The patch this antibody covered on CutA, a bacterial cation tolerance protein, was built around two helices and the loops beside them, with strands along one edge. It mixed charged side chains, nonpolar surface and exposed backbone.

The target sequence: MENRPIIVFITAPSNEIGKKIATTLVEGKLAACVNILGPVSSIYAWEGKICDDEEVLLIAKSRSGLFENQLIPAVKAIHPYEIPEIIALPVAMGLNSYLDWVLRETETDITGSPGE

The starting antibody Fv: VH: EVQLVESGGGLVQPGGSLRLSCAASGFNLGDYIMNWVRQAPGKGLEWVGEIIDVPGFTTTHYAESVKGRFTISRDDSKNSLYLQMNSLKTEDTAVYYCARQVEITNSRGGKHFYFDPWGQGTTVTVSS VL: DIVMTQTPLSLSVTPGQPASISCKSSQSLTAGRGYIVLNWVLQKPGQSPQRLIYEGSNRFSGVPDRFSGSGSGTDFTLKISRVEAEDVGVYYCMQLGYLVTFGQGTKLEIK

Predicted structure:
């Protein structure tokens, strides 16, 4: 499968944690860019109760080949939730030069990893 | 029993370099986020930085006061954490502690972090 | 960075009397799903810091029950119901966000 640009949504409990996740992804070349939006209201059911939490939403621009084995584990290592929201959508269309930039910034072949 | 032991402290002139070591025993250092914390004489605790290992890469974060001058690394074969300190300033005079970051999963499905253990500390003095 | 402000910075207490230490943060430390990311540590004279309370109110094993933590949001309190001589030291609140930060410390002494 050819790697393609994806948009990744990640919910974080605070701006500080959101920045830690965003910085980790960009520094590791697992995302080209991460937007942090907030505050957001997150309404969900948990243990028979409706919860209403203030959170932030991360929108990461990445490539599909990194998602399962690199991006997800990197987020889980620092995310304070046992089951964090990490979901992705393919980019159907976009400015080609921007999408090319996303792919270049997320080329894992050139990042190298200590302890590979 | 889990332990952390710092070493490598000493007297160094401003502008000099020093490398601190933190030897871990009773656990695998690479399974945890590891931290450096310092305490200037008569002052409070100040976080210096952390090292996080994830599949495929290692990342580090630093306090602004040391960014660009200090580098955290580790050696899994020696189960040891390091702090390379360059361009030292008199303000860097402190006792330096390493600390392991551990997690507790609570009943709400969350992870909460704390430092345990702390090492005994090693003293760095930056003076003319 | 999240600024942590402790009051008082110094506290002298007659043995057997209560003590109370306040920690205020510049941003909420009640994270998503109601988690509290605030810890308390104690540094006894001549020792390295040691764990005391996690998640705002939970005592670590070996911490006497005269210590209690409470609070949420930006306001947290550590109380000692009856101060003993072994309680002397510097108490720090801390948070583990993007950049870990500590309060200034509160020195507890026996008068």
């Amino acid at each position: 499968m050819e790697n393609r640009p994806i948009i990744v949504f990640i919910t974080a409990p605070s701006n500080e944690i959101g920045k830690k996740i965003a910085t980790t992804l960009v520094e590791g070349k697992l995302a080209a860019c991460v937007n942090i939006l907030g505050p957001v209201s997150s309404i969900y059911a948990w243990e028979g109760k409706i919860c209403d939490d203030e959170e932030v939403l991360l929108i990461a621009k990445s490539r599909s080949g990194l998602f399962e084995n690199q991006l997800i584990p990197a987020v889980k290592a620092i995310h304070p939730y046992e089951i964090p929201e990490i979901i992705a959508l393919p980019v159907a269309m976009g400015l080609n030069s921007y999408l090319d930039w996303v792919l270049r910034e997320t080329e894992t072949d050139i990042t190298g990893s200590p302890g590979e | 029993e889990v332990q952390l032991v710092e070493s490598g402290g000493g007297l160094v002139q401003p502008g000099g370099s020093l490398r601190l070591s933190c030897a871990a025993s009773g656990f695998n250092l690479g399974d945890y986020i590891m931290n450096w914390v310092r305490q200037a004489p008569g002052k409070g605790l100040e976080w210096v930085g952390e090292i996080i290992d994830v599949p495929g890469f290692t990342t580090t974060h630093y306090a602004e006061s040391v960014k660009g001058r200090f580098t955290i690394s580790r050696d899994d074969s020696k189960n040891s954490l390091y702090l390379q300190m360059n361009s030292l300033k008199t303000e860097d005079t402190a006792v330096y502690y390493c600390a392991r970051q551990v997690e507790i999963t609570n009943s709400r499905g969350g992870k909460h972090f704390y430092f345990d253990p702390w090492g005994q500390g090693t003293t760095v003095t930056v003076s003319s | 960075d999240i600024v942590m402000t402790q009051t008082p910075l110094s506290l002298s207490v007659t043995p057997g009397q209560p003590a109370s230490i306040s920690c205020k943060s510049s941003q909420s430390l009640t994270a998503g799903r109601g988690y509290i990311v605030l810890n308390w540590v104690l540094q006894k004279p001549g020792q390295s810091p040691q764990r005391l309370i996690y998640e705002g109110s939970n005592r670590f094993s070996g911490v006497p029950d005269r210590f209690s933590g409470s609070g949420s949001g930006t306001d947290f309190t550590l109380k000692i119901s009856r101060v003993e001589a072994e309680d002397v030291g510097v108490y720090y609140c801390m948070q583990l966000g993007y950049l870990v930060t500590f309060g200034q410390g509160t020195k507890l002494e026996i008068k």

All the structures and outcomes here were computed rather than measured, so real binding may differ. Residues are numbered sequentially along each chain. Each step was compared with the incumbent, the best design up to that point, and its changes were kept only if it came out ahead.

The first step paired heavy-chain G56Y in CDR-H2 with heavy-chain F113M in CDR-H3, and the prediction stayed about level. The glycine's backbone had hydrogen-bonded to target S113, whereas the tyrosine lay against N69 and Q70 and bonded to the N69 backbone. The methionine gave up the phenylalanine's faint contact with target I78. A gain may have offset a loss, or neither mattered much. The starting design remained the incumbent.

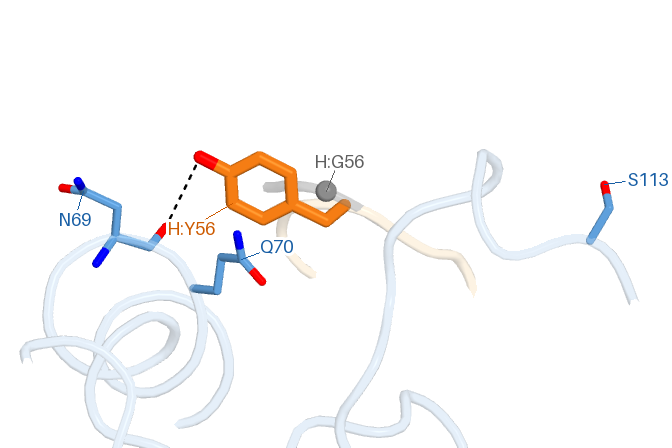
Heavy-chain G56Y, with the old residue in gray, the new in orange, and target N69, Q70 and S113 in blue. In every panel, a dashed line is a polar contact in that particular model; the discussion ignores those that don't recur across predictions.

Heavy-chain P55A, in CDR-H2, came out ahead in the prediction. The proline had rested on target P73, while the alanine only grazed N69, Q70 and P73. The gains lay elsewhere: heavy-chain V54 settled onto target P73 and A77, and heavy-chain F113 onto I78. Removing the rigid ring probably let other nonpolar side chains sit closer. This design became the incumbent.

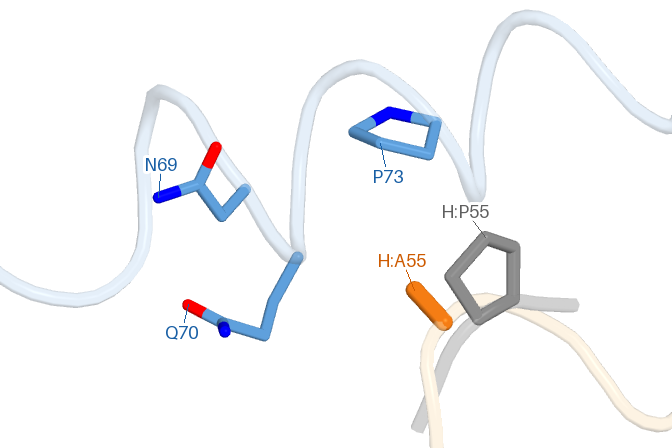
Heavy-chain P55A beside target N69, Q70 and P73.

With heavy-chain F113T, the modelled interaction got weaker. The phenylalanine had leaned on target I78, but threonine found no lasting partner, and a backbone hydrogen bond between light-chain G32 and target P13 disappeared too. A short, polar side chain seemed a poor cover for an isoleucine.

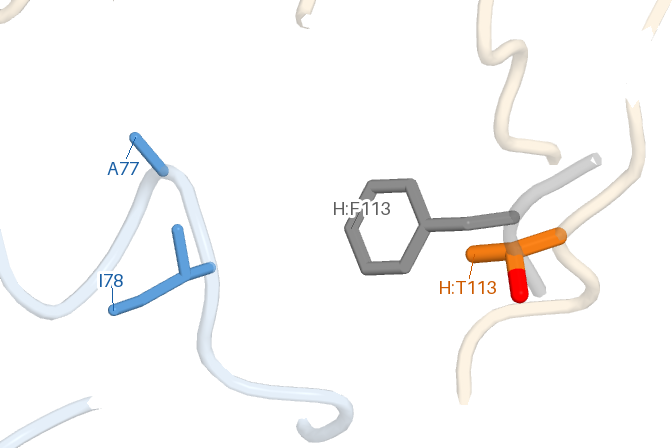
Heavy-chain F113T near target A77 and I78.

Heavy-chain K111L, in CDR-H3, was expected to hurt. Leucine preserved both the backbone hydrogen bond and the packing with target P80, but it had no amino group to donate the lysine's hydrogen bond to the backbone of target K76. That loss may have been the cost, although heavy-chain V54 also shifted from target P73 and A77 to T24.

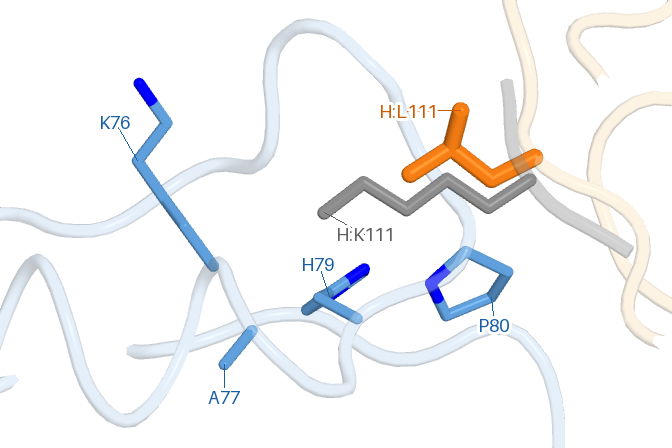
Heavy-chain K111L with target K76, A77, H79 and P80.

At the same position, heavy-chain K111Y fell behind in the prediction. The ring spread across target P80, Y81 and E82, and the backbone bond to P80 survived, but the bond to K76 was again missing. Broader packing apparently could not replace what lysine offered.

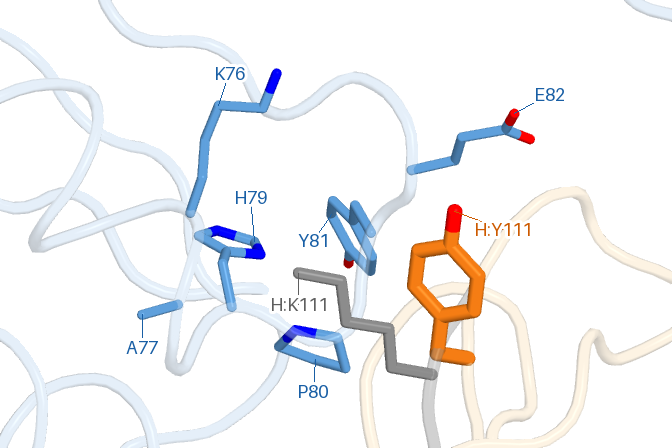
Heavy-chain K111Y alongside target K76, P80, Y81 and E82.

Over in CDR-L1, light-chain R33W weakened the modelled interaction. The arginine had lain against target Y81. Tryptophan kept that contact, packed against and hydrogen-bonded to Y44, and bonded through its backbone to D53. Those contacts did not explain the result, though a positive charge was removed near acidic target residues and heavy-chain F57 came away from target A74.

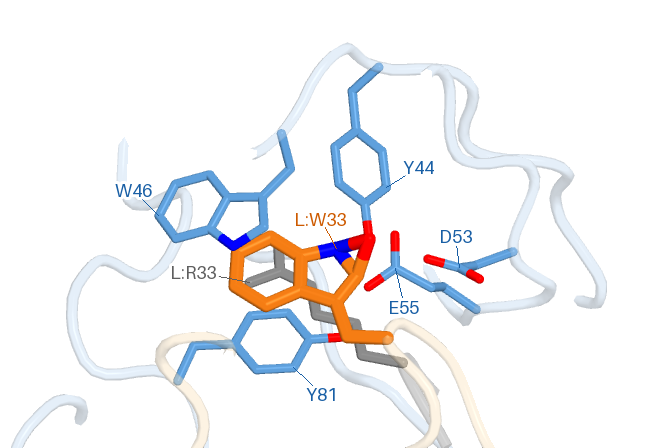
Light-chain R33W among target Y44, W46, D53, E55 and Y81.

Heavy-chain T58F, in CDR-H2, came out behind in the prediction. The threonine had skimmed S113, G115 and E116 in the target's tail, and the phenylalanine settled on P114. Meanwhile heavy-chain V54 lost target P73, A74 and A77. Giving up a seat on a helix for a contact with the tail looked like a poor trade.

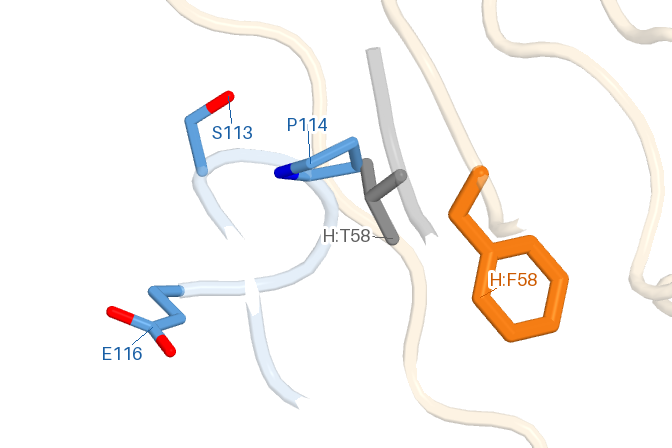
Heavy-chain T58F next to target S113, P114 and E116.

The next step combined heavy-chain A55F and F57T in CDR-H2, and the modelled interaction got much weaker. The new F55 pressed on target P73, which alanine had only brushed. The old F57 had spanned target T24, G28, L30, A74 and P114, while threonine held just G28 and L30. Heavy-chain T59 also moved its hydrogen bond from target E27 to the T24 backbone, and heavy-chain V54 lost target A77. Either change, or both, could have been responsible.

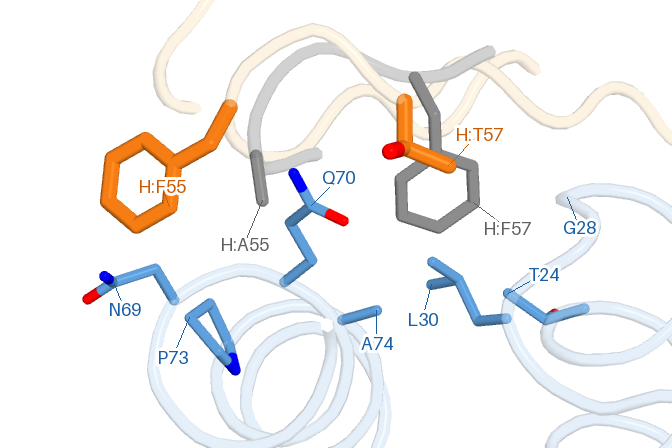
Heavy-chain A55F and F57T with target T24, G28, L30, P73 and A74.

Heavy-chain G56A added a single methyl group and was expected to hurt. A glancing contact with target S113 became one with Q70. Elsewhere, heavy-chain V54, F57 and F113 lost their packing on target P73, A74 and I78, respectively. The loop may have shifted, but a strict need for glycine was doubtful, since the earlier pair containing G56Y had held level.

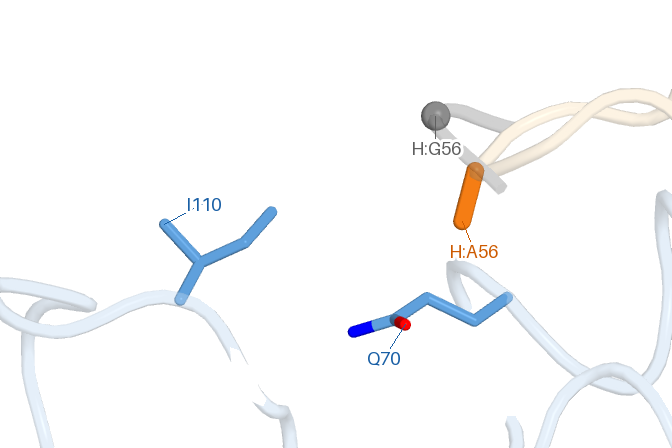
Heavy-chain G56A near target Q70 and I110.

For heavy-chain K111R, the prediction was a weaker interaction. Arginine retained the charge and the bonds to the backbone of target K76 and P80, added one to the H79 backbone, and packed along H79 through E82. The contacts gave no clear reason for the setback. Lysine had simply outranked a nonpolar, an aromatic and a similarly charged replacement.

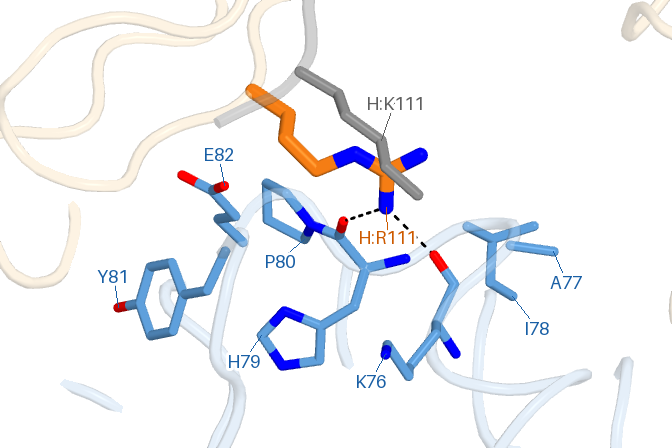
Heavy-chain K111R along target K76 through E82.

Heavy-chain F57V made the modelled interaction stronger and was carried forward with P55A. Valine stayed on target G28 and L30 and picked up Q70, letting go of T24, A74 and P114. The bond from heavy-chain T59 to target E27 went as well, so it appeared dispensable. A compact nonpolar group may have suited the surface around target L30. The similarly shaped but polar threonine had been tried only alongside A55F, which prevented a clean comparison.

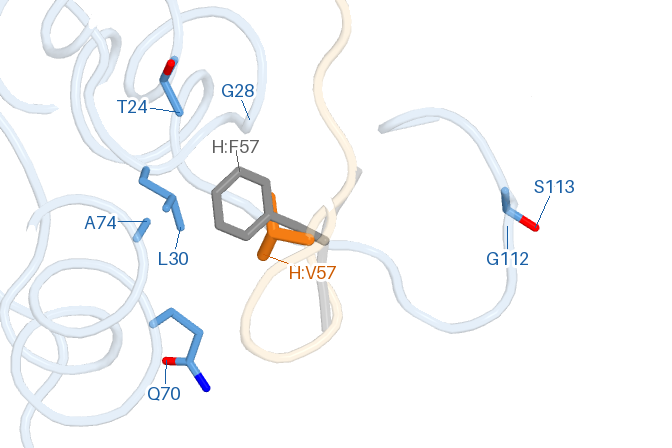
Heavy-chain F57V facing target T24, G28, L30, Q70 and A74.

Light-chain Y35A, in CDR-L1, trailed the new incumbent in the prediction. The tyrosine had bridged target P13 and P80, and alanine held neither. The backbone bond between light-chain G32 and target P13 was also lost. The two proline rings seemed to need a side chain long enough to reach them.

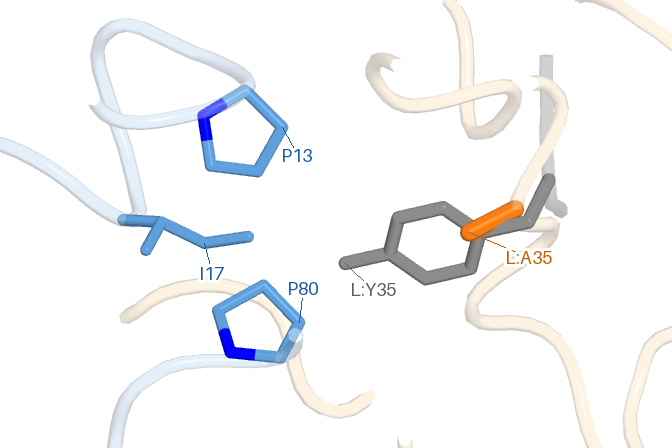
Light-chain Y35A with target P13, I17 and P80.

Together, heavy-chain I33F in CDR-H1 and light-chain Y35W were expected to hurt. The phenylalanine rested on target A77, where isoleucine had lightly met A77 and I78. The tryptophan kept target P80 but exchanged P13 for I17. The larger rings may have fitted less comfortably, though their effects could not be separated.

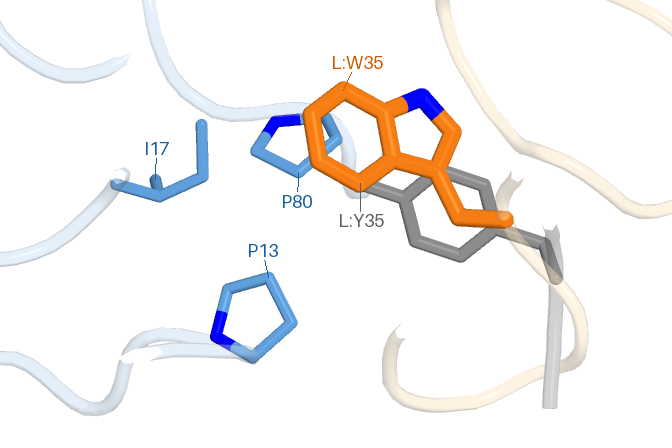
Light-chain Y35W beside target P13, I17 and P80.

Heavy-chain E50W, in CDR-H2, came out far behind in the prediction. The glutamate had formed a salt bridge with target K20, whereas tryptophan merely lay against that lysine. Depriving a positive charge of its partner was the likely cost, and a new contact between heavy-chain H61 and target T23 did not make up for it.

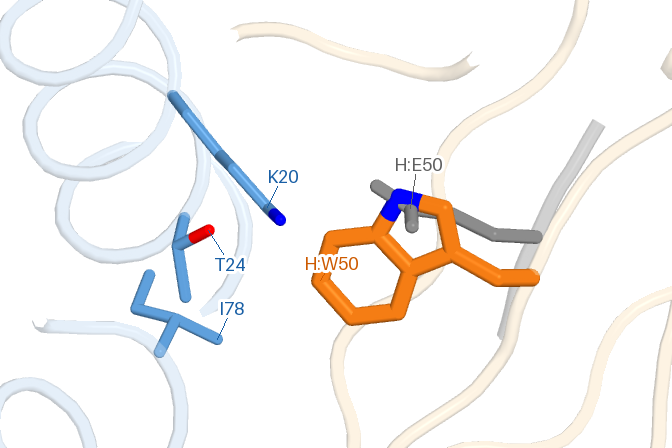
Heavy-chain E50W near target K20, T24 and I78.

In CDR-H3, heavy-chain G110L was expected to help, and it joined the incumbent. Glycine had only skirted target P80, Y81 and E82, while leucine packed against Y81, plausibly giving that ring a nonpolar cover. Other contacts appeared too: heavy-chain V57 reached target I110, light-chain Y35 met target I17, and light-chain Y98 hydrogen-bonded to target T23.

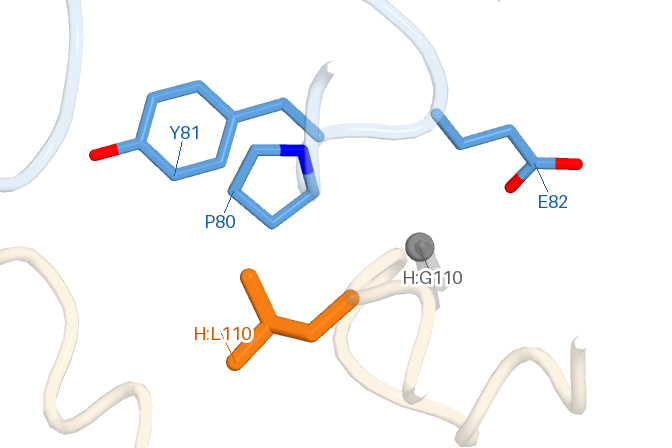
Heavy-chain G110L next to target P80, Y81 and E82.

When light-chain Y35L was combined with light-chain G97S in CDR-L3, the modelled interaction got stronger. The tyrosine had by then been lying on target I17 and P80, and leucine sat on P13 and P80 instead. The serine, like the glycine, made only faint contact with target I17 and K20, now also with E16. Leucine may have fitted well between the prolines, but neither change could be credited alone. Both were kept.

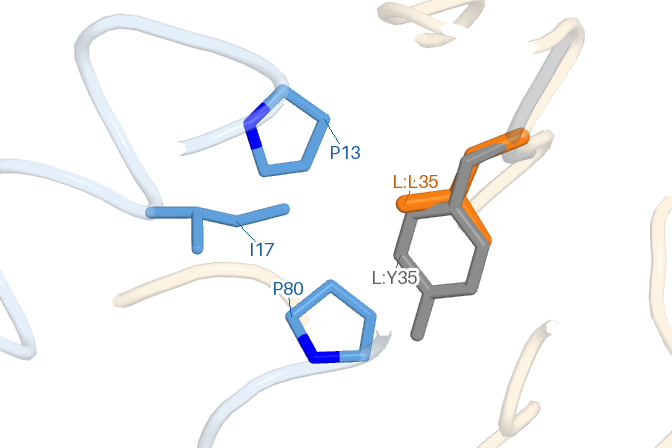
Light-chain Y35L among target P13, I17 and P80.

Light-chain S97W left the design behind the incumbent in the prediction. Where serine had hovered near target E16, I17 and K20, tryptophan pressed against S14, E16 and I17. The contacts alone did not explain the decline, though a bulky ring may have been unwelcome on this partly polar spot.

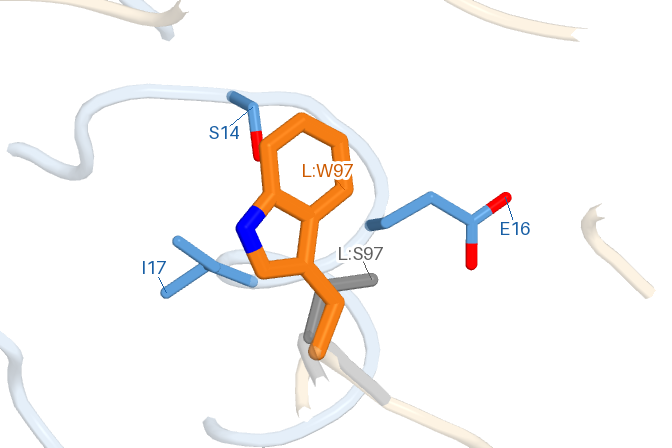
Light-chain S97W facing target S14, E16 and I17.

The best design overall therefore carried heavy-chain P55A, F57V and G110L with light-chain Y35L and G97S. It came out far ahead of the start in the prediction, and its interface was modelled with confidence.

Its sequence: VH: EVQLVESGGGLVQPGGSLRLSCAASGFNLGDYIMNWVRQAPGKGLEWVGEIIDVAGVTTTHYAESVKGRFTISRDDSKNSLYLQMNSLKTEDTAVYYCARQVEITNSRGLKHFYFDPWGQGTTVTVSS VL: DIVMTQTPLSLSVTPGQPASISCKSSQSLTAGRGLIVLNWVLQKPGQSPQRLIYEGSNRFSGVPDRFSGSGSGTDFTLKISRVEAEDVGVYYCMQLSYLVTFGQGTKLEIK

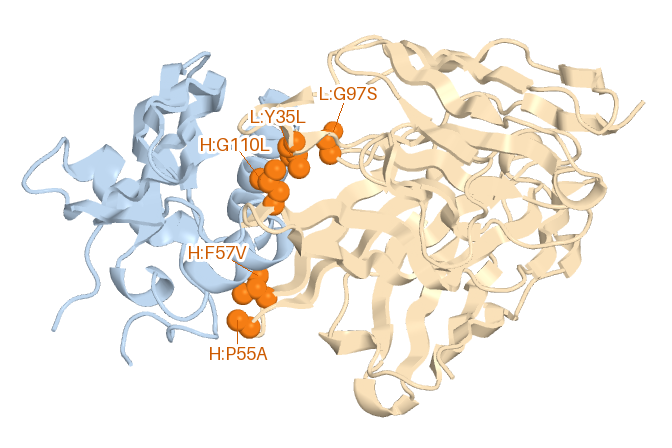
The whole final complex, with the target in pale blue, the binder in pale orange and the side chains that differ from the start as orange spheres.

So what did this surface want from a binder? The predictions favored two polar anchors: an acidic side chain at heavy-chain 50 to pair with target K20, and lysine at heavy-chain 111 to bond with the target backbone at K76 and H79. Around them they favored well-sized nonpolar groups. In CDR-H3, that meant phenylalanine at heavy-chain 113 on target I78 and leucine at heavy-chain 110 on target Y81. In CDR-H2, it meant a compact heavy-chain A55 and V57, with V54 seated on the target helix at P73, A74 and A77. On the light chain they favored arginine at 33, which ended up in a salt bridge with target E55, and leucine at 35 between target P13 and P80, accompanied by a small serine at light-chain 97.

The predictions went against replacing either anchor, trimming heavy-chain 113 or light-chain 35 until they no longer reached the target, and dislodging heavy-chain V54. They also went against the large rings tried at heavy-chain 58 and light-chain 33 and 97, each of which made closer contact with the target and still left the modelled interaction weaker.